The target is a STAS-like domain-containing protein from Methanomicrobiales. Its binding site spans helices and adjoining strands, with a few loop residues.

Target sequence: MNASPETGSTVIEVARVIGPRCVEEEDGRRLMALIRPVLLAGKEVELDFAGVESISVPFLAEAVGRLLEVVPLEEILRRLVVNHMTVRDVQALRYTLEHAGGARDDRDTPPPGYG

Starting binder sequence: NEEEELKEKVKKRAERILERFEKLLEISKDSRLVWRVFFIVMMKNPDFLDFLVSILSGDHDHHFDYEKLEEIIDEIEEQLDELEEKVEEELKEQ

The 94-residue minibinder meets this site through its second and third helices. All structures and binding outcomes described here are computed rather than measured. Each candidate is made from, and compared with, the best design so far, called the incumbent.

With W35L and S57E introduced, predicted affinity rises. On helix 2, Leu35 keeps the tryptophan's contact with target Asn83 but loses His84. On helix 3, Glu57 forms a salt bridge to target Arg88, where serine had no lasting partner. That charge pairing plausibly helps, although neither swap is tested alone. Both are carried forward.

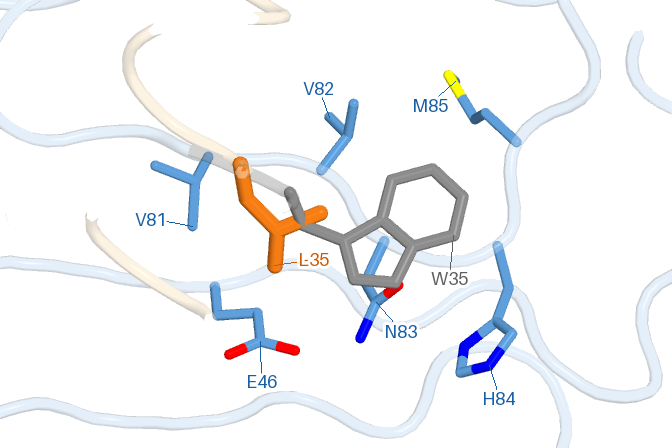
W35L near target Asn83 and His84, with the old side chain gray, the new one orange and target residues blue. Only one of the repeated predictions is pictured each time, with dashes for its possible hydrogen bonds; only those that persist from model to model count as bonds in the text.

Modelling suggests that R32G with V53L severely hinders recognition. The candidate cannot be placed reliably on the target. Glycine cannot reproduce Arg32's hydrogen bond to target Ser9 or its salt bridge to Glu44, while leucine may crowd the space Val53 fills against target Val87, Arg88 and Gln91.

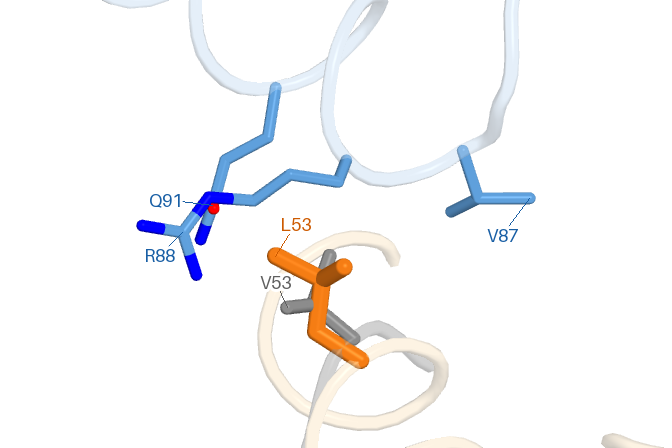
V53L overlaid on the earlier pose, beside target Val87, Arg88 and Gln91.

For L18N with F39G, the predicted change in binding is a large decrease, with no dependable pose. Binder Leu18, on helix 1, only grazes target Val87, whereas Phe39 rests against target Leu80, Val82 and Leu93. Stripping the ring from this hydrophobic patch is the likelier cause.

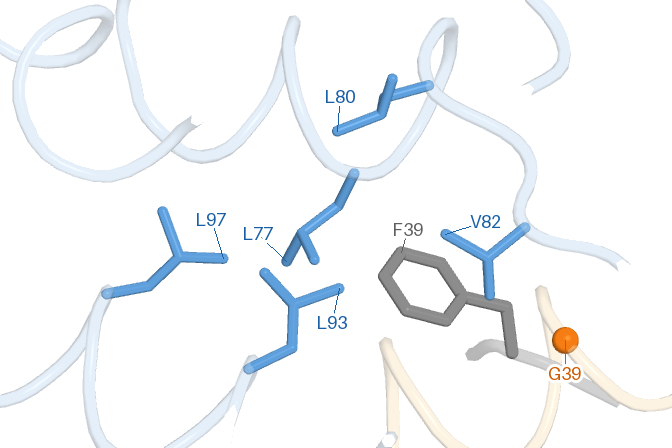
F39G with target Leu77, Leu80, Val82 and Leu93.

With R32N and E57K in place, expected affinity falls sharply, and the binding geometry becomes uncertain. Neutral asparagine cannot keep the salt bridge to target Glu44, and lysine would put a positive charge beside target Arg88. Either swap could be responsible.

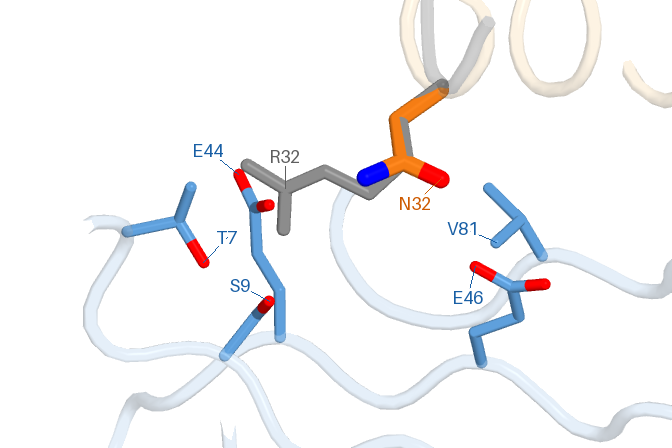
R32N overlaid on the earlier pose, near target Ser9, Glu44 and Glu46.

The model suggests that P46G enhances recognition. Proline in helix 3 lies against target Arg94, which glycine scarcely reaches, so the contacts do not explain the gain. A less constrained backbone may let the helix settle better. This candidate becomes the incumbent.

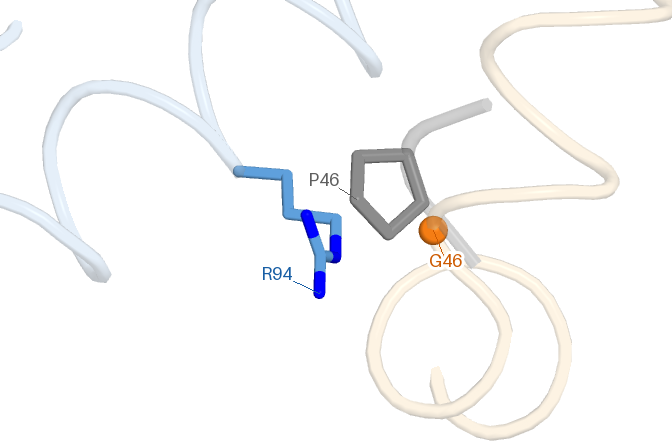
P46G beside target Arg94.

The computed effect of F39S with K44Q is a large loss of binding. Binder Ser39 hydrogen-bonds to the backbone of target Val82 but gives up the ring's contacts with Leu77, Leu80 and Leu93, apparently a poor exchange. Binder position 44 only brushes the target with either side chain.

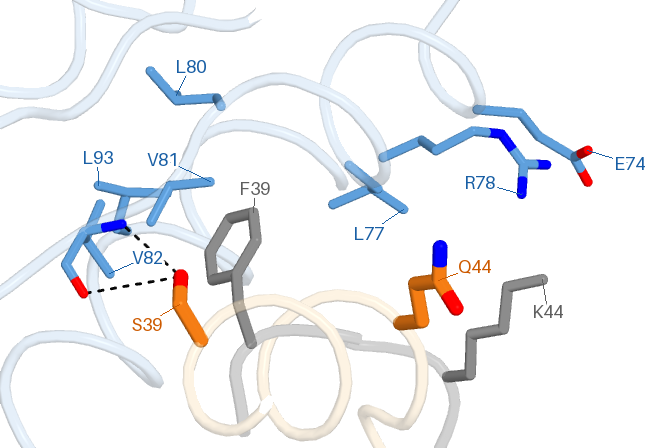
F39S and K44Q near target Leu77, Arg78, Val82 and Leu93.

Once L49A is introduced, predicted affinity drops steeply. Leucine on helix 3 sits against target Val90, Gln91 and Arg94, while alanine only skims the latter two. A methyl group seems too small for this space. Nearby, binder Met43 loses its backbone hydrogen bond to target Arg94.

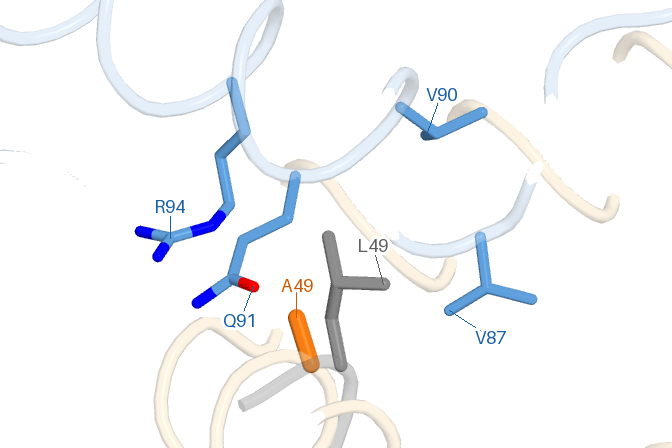
L49A with target Val90, Gln91 and Arg94.

Modelling indicates that D30S with F39S hinders recognition. Binder loop position 30 has no persistent contact before or after. Ser39 trades the ring's hydrophobic packing for glancing contact with target Val81 and Val82, which probably accounts for the decline.

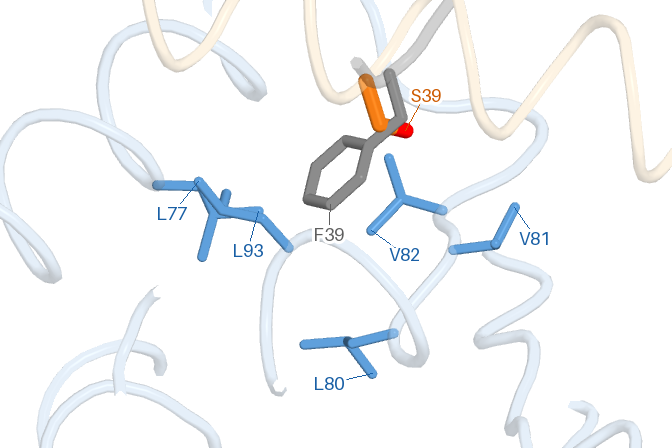
F39S among target Leu77, Leu80, Val81, Val82 and Leu93.

For F39S with E75K, the predicted change in binding is a decrease. The charge reversal lies on binder helix 4, without a stable target partner. Ser39 again leaves the target's leucines uncontacted, pointing to the missing ring.

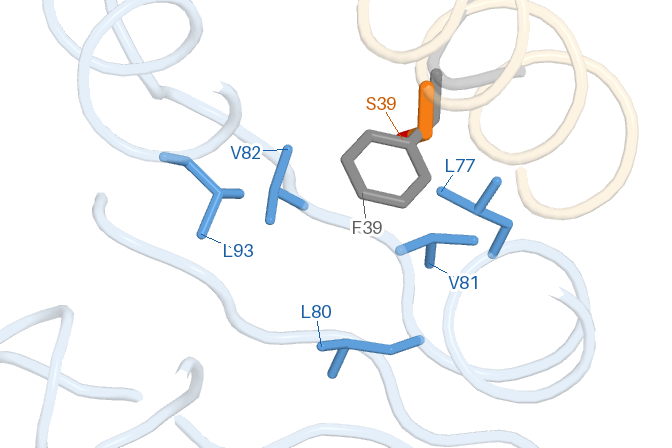
F39S facing target Leu80, Val82 and Leu93.

With L33M and K86R introduced, computed affinity holds about steady. Neither binder position, on helices 2 and 4 respectively, engages the target consistently before or after, which fits the neutral result. The incumbent is retained.

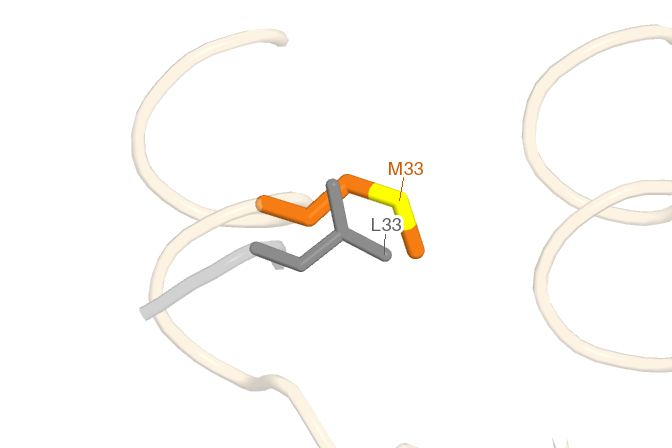
L33M, with no target residue near enough to draw.

The model suggests that F39S with L49V greatly impairs recognition. Binder Ser39 offers only a hydrogen bond to the backbone of target Val82. Binder Val49 keeps target Gln91 but loses Val90 and Arg94. Packing thus thins on both helices, though the earlier serine candidates cast suspicion on position 39.

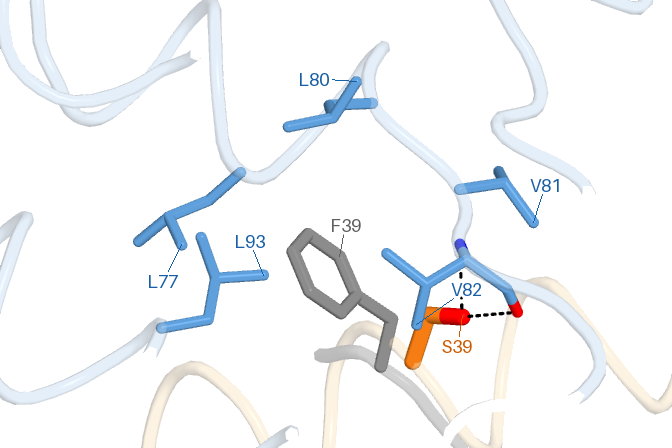
F39S beside target Val81, Val82 and the surrounding leucines.

The expected effect of R36H with M43Q is much weaker binding, and no trustworthy pose emerges. Histidine is shorter and mostly neutral, a poor substitute in Arg36's salt bridge to target Glu44. Glutamine brings a polar amide to where Met43 meets target Leu77 and Arg94. The two effects cannot be separated.

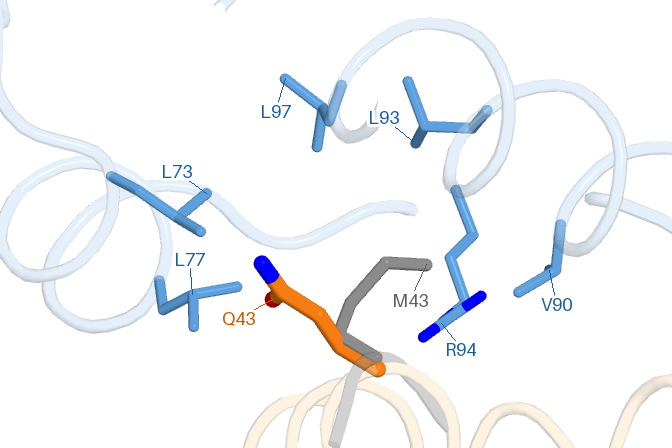
M43Q overlaid on the earlier pose, near target Leu77, Leu93 and Arg94.

With K44Q and L49V in place, predicted affinity rises. Binder Gln44, like the lysine, hardly touches target Leu77, and Val49 retains only target Gln91, so these contacts do not explain the gain. A small repositioning may: binder Asp30 gains a hydrogen bond to target Asn83, binder Arg32 a salt bridge to target Glu44, and binder Met43 contact with target Leu93, although its backbone bond to Arg94 is lost. Both swaps, previously seen only alongside F39S, join the incumbent.

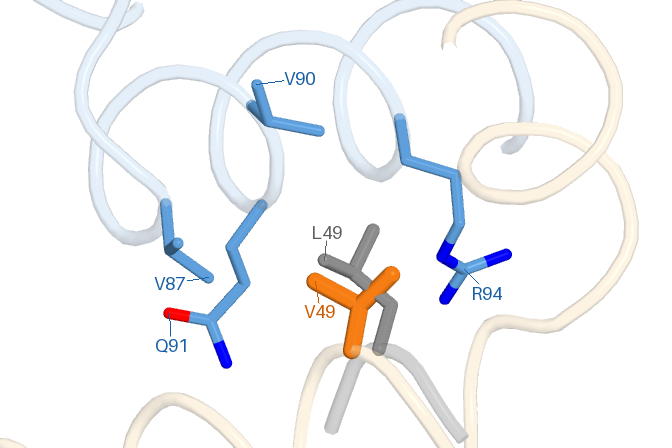
L49V with target Val90, Gln91 and Arg94.

Modelling suggests that M42K with L56Y strongly hinders recognition, leaving the binder's placement unresolved. In the incumbent, Met42 and Leu56 cover target Val90 and Val87, respectively. A charge at the former and a bulky ring at the latter may each suit these nonpolar contacts poorly.

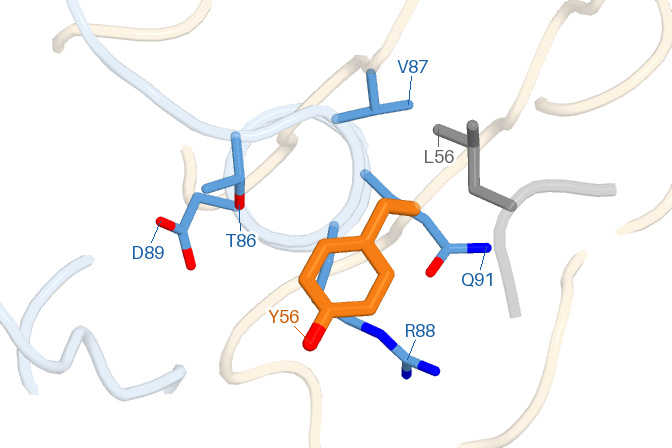
L56Y overlaid on the earlier pose, near target Val87 and Arg88.

For R32A, the predicted change in binding is a large decrease, without a reliable pose. The incumbent's arginine hydrogen-bonds to target Ser9 and the Thr10 backbone, and pairs with Glu44 and Glu46. Alanine can do none of this, and because the swap comes alone, it directly implicates Arg32 as a likely anchor.

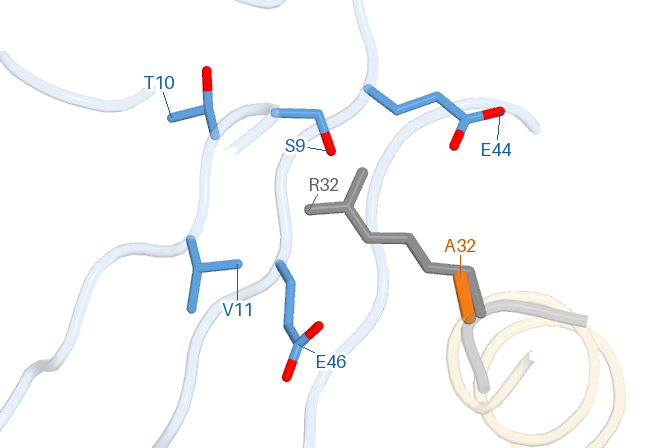
R32A overlaid on the earlier pose, beside target Ser9, Thr10, Glu44 and Glu46.

With L18I and L35E introduced, modelled affinity falls steeply. Binder Ile18 loses the leucine's contact with target Val87. Binder Glu35 keeps target Asn83 but loses Glu46 and Val81, which Leu35 reaches in the incumbent. Repulsion between the glutamates may add to the cost of the lost packing.

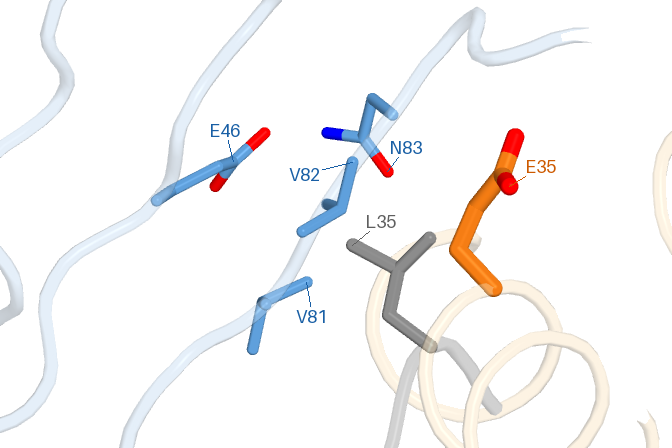
L35E near target Glu46, Val81 and Asn83.

The model suggests that R32Y with L35F severely hinders recognition. Binder Tyr32 lies against target Glu46 and Val81 but makes none of the arginine's hydrogen bonds or salt bridges. Of the leucine's partners, Phe35 keeps only target Asn83. Aromatic bulk appears unable to replace the polar network.

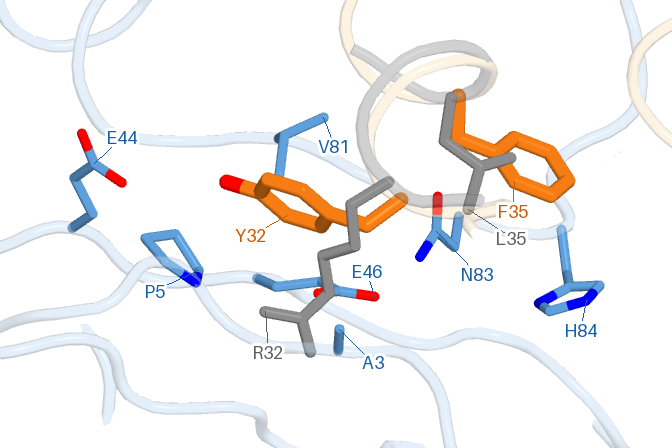
R32Y and L35F near target Glu44, Glu46, Val81 and Asn83, with the old binder overlaid on the new pose.

The best design overall carries W35L, K44Q, P46G, L49V and S57E. It is predicted to bind far better than the starting design, with a confidently modelled interface.

Final sequence: NEEEELKEKVKKRAERILERFEKLLEISKDSRLVLRVFFIVMMQNGDFVDFLVSILEGDHDHHFDYEKLEEIIDEIEEQLDELEEKVEEELKEQ

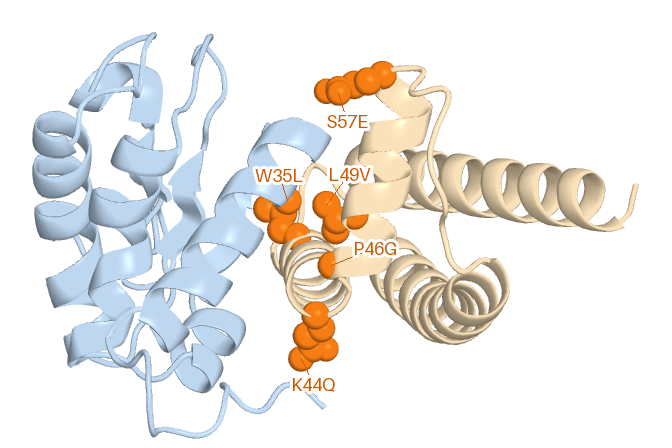
The final complex, with the target pale blue, the binder pale orange and side chains that differ from the start as orange spheres.

The predictions favor a hydrophobic center flanked by complementary charges. On binder helix 2, Phe39 and Met43 supply large nonpolar side chains to the patch around target Leu77 and Leu93, while binder Leu35 covers target Val81, and binder Phe38 and Met42 cover target Val90. Binder Leu18, Leu52, Val53 and Leu56 gather around target Val87. Binder position 49 accepts leucine or, alongside Gln44, valine, and position 46 prefers glycine to proline. At the edges, binder Arg32 and Arg36 meet the acidic patch of target Glu44 and Glu46, and binder Glu57 pairs with target Arg88.

Single swaps argue most directly against alanine at binder positions 32 and 49, and every candidate lacking Arg32 or Phe39 fares worse. With less certainty, since the swaps come in pairs, the predictions also disfavor an acid at binder position 35, histidine at 36, lysine at 57, polar side chains at 42 and 43, and extra bulk at 53 and 56.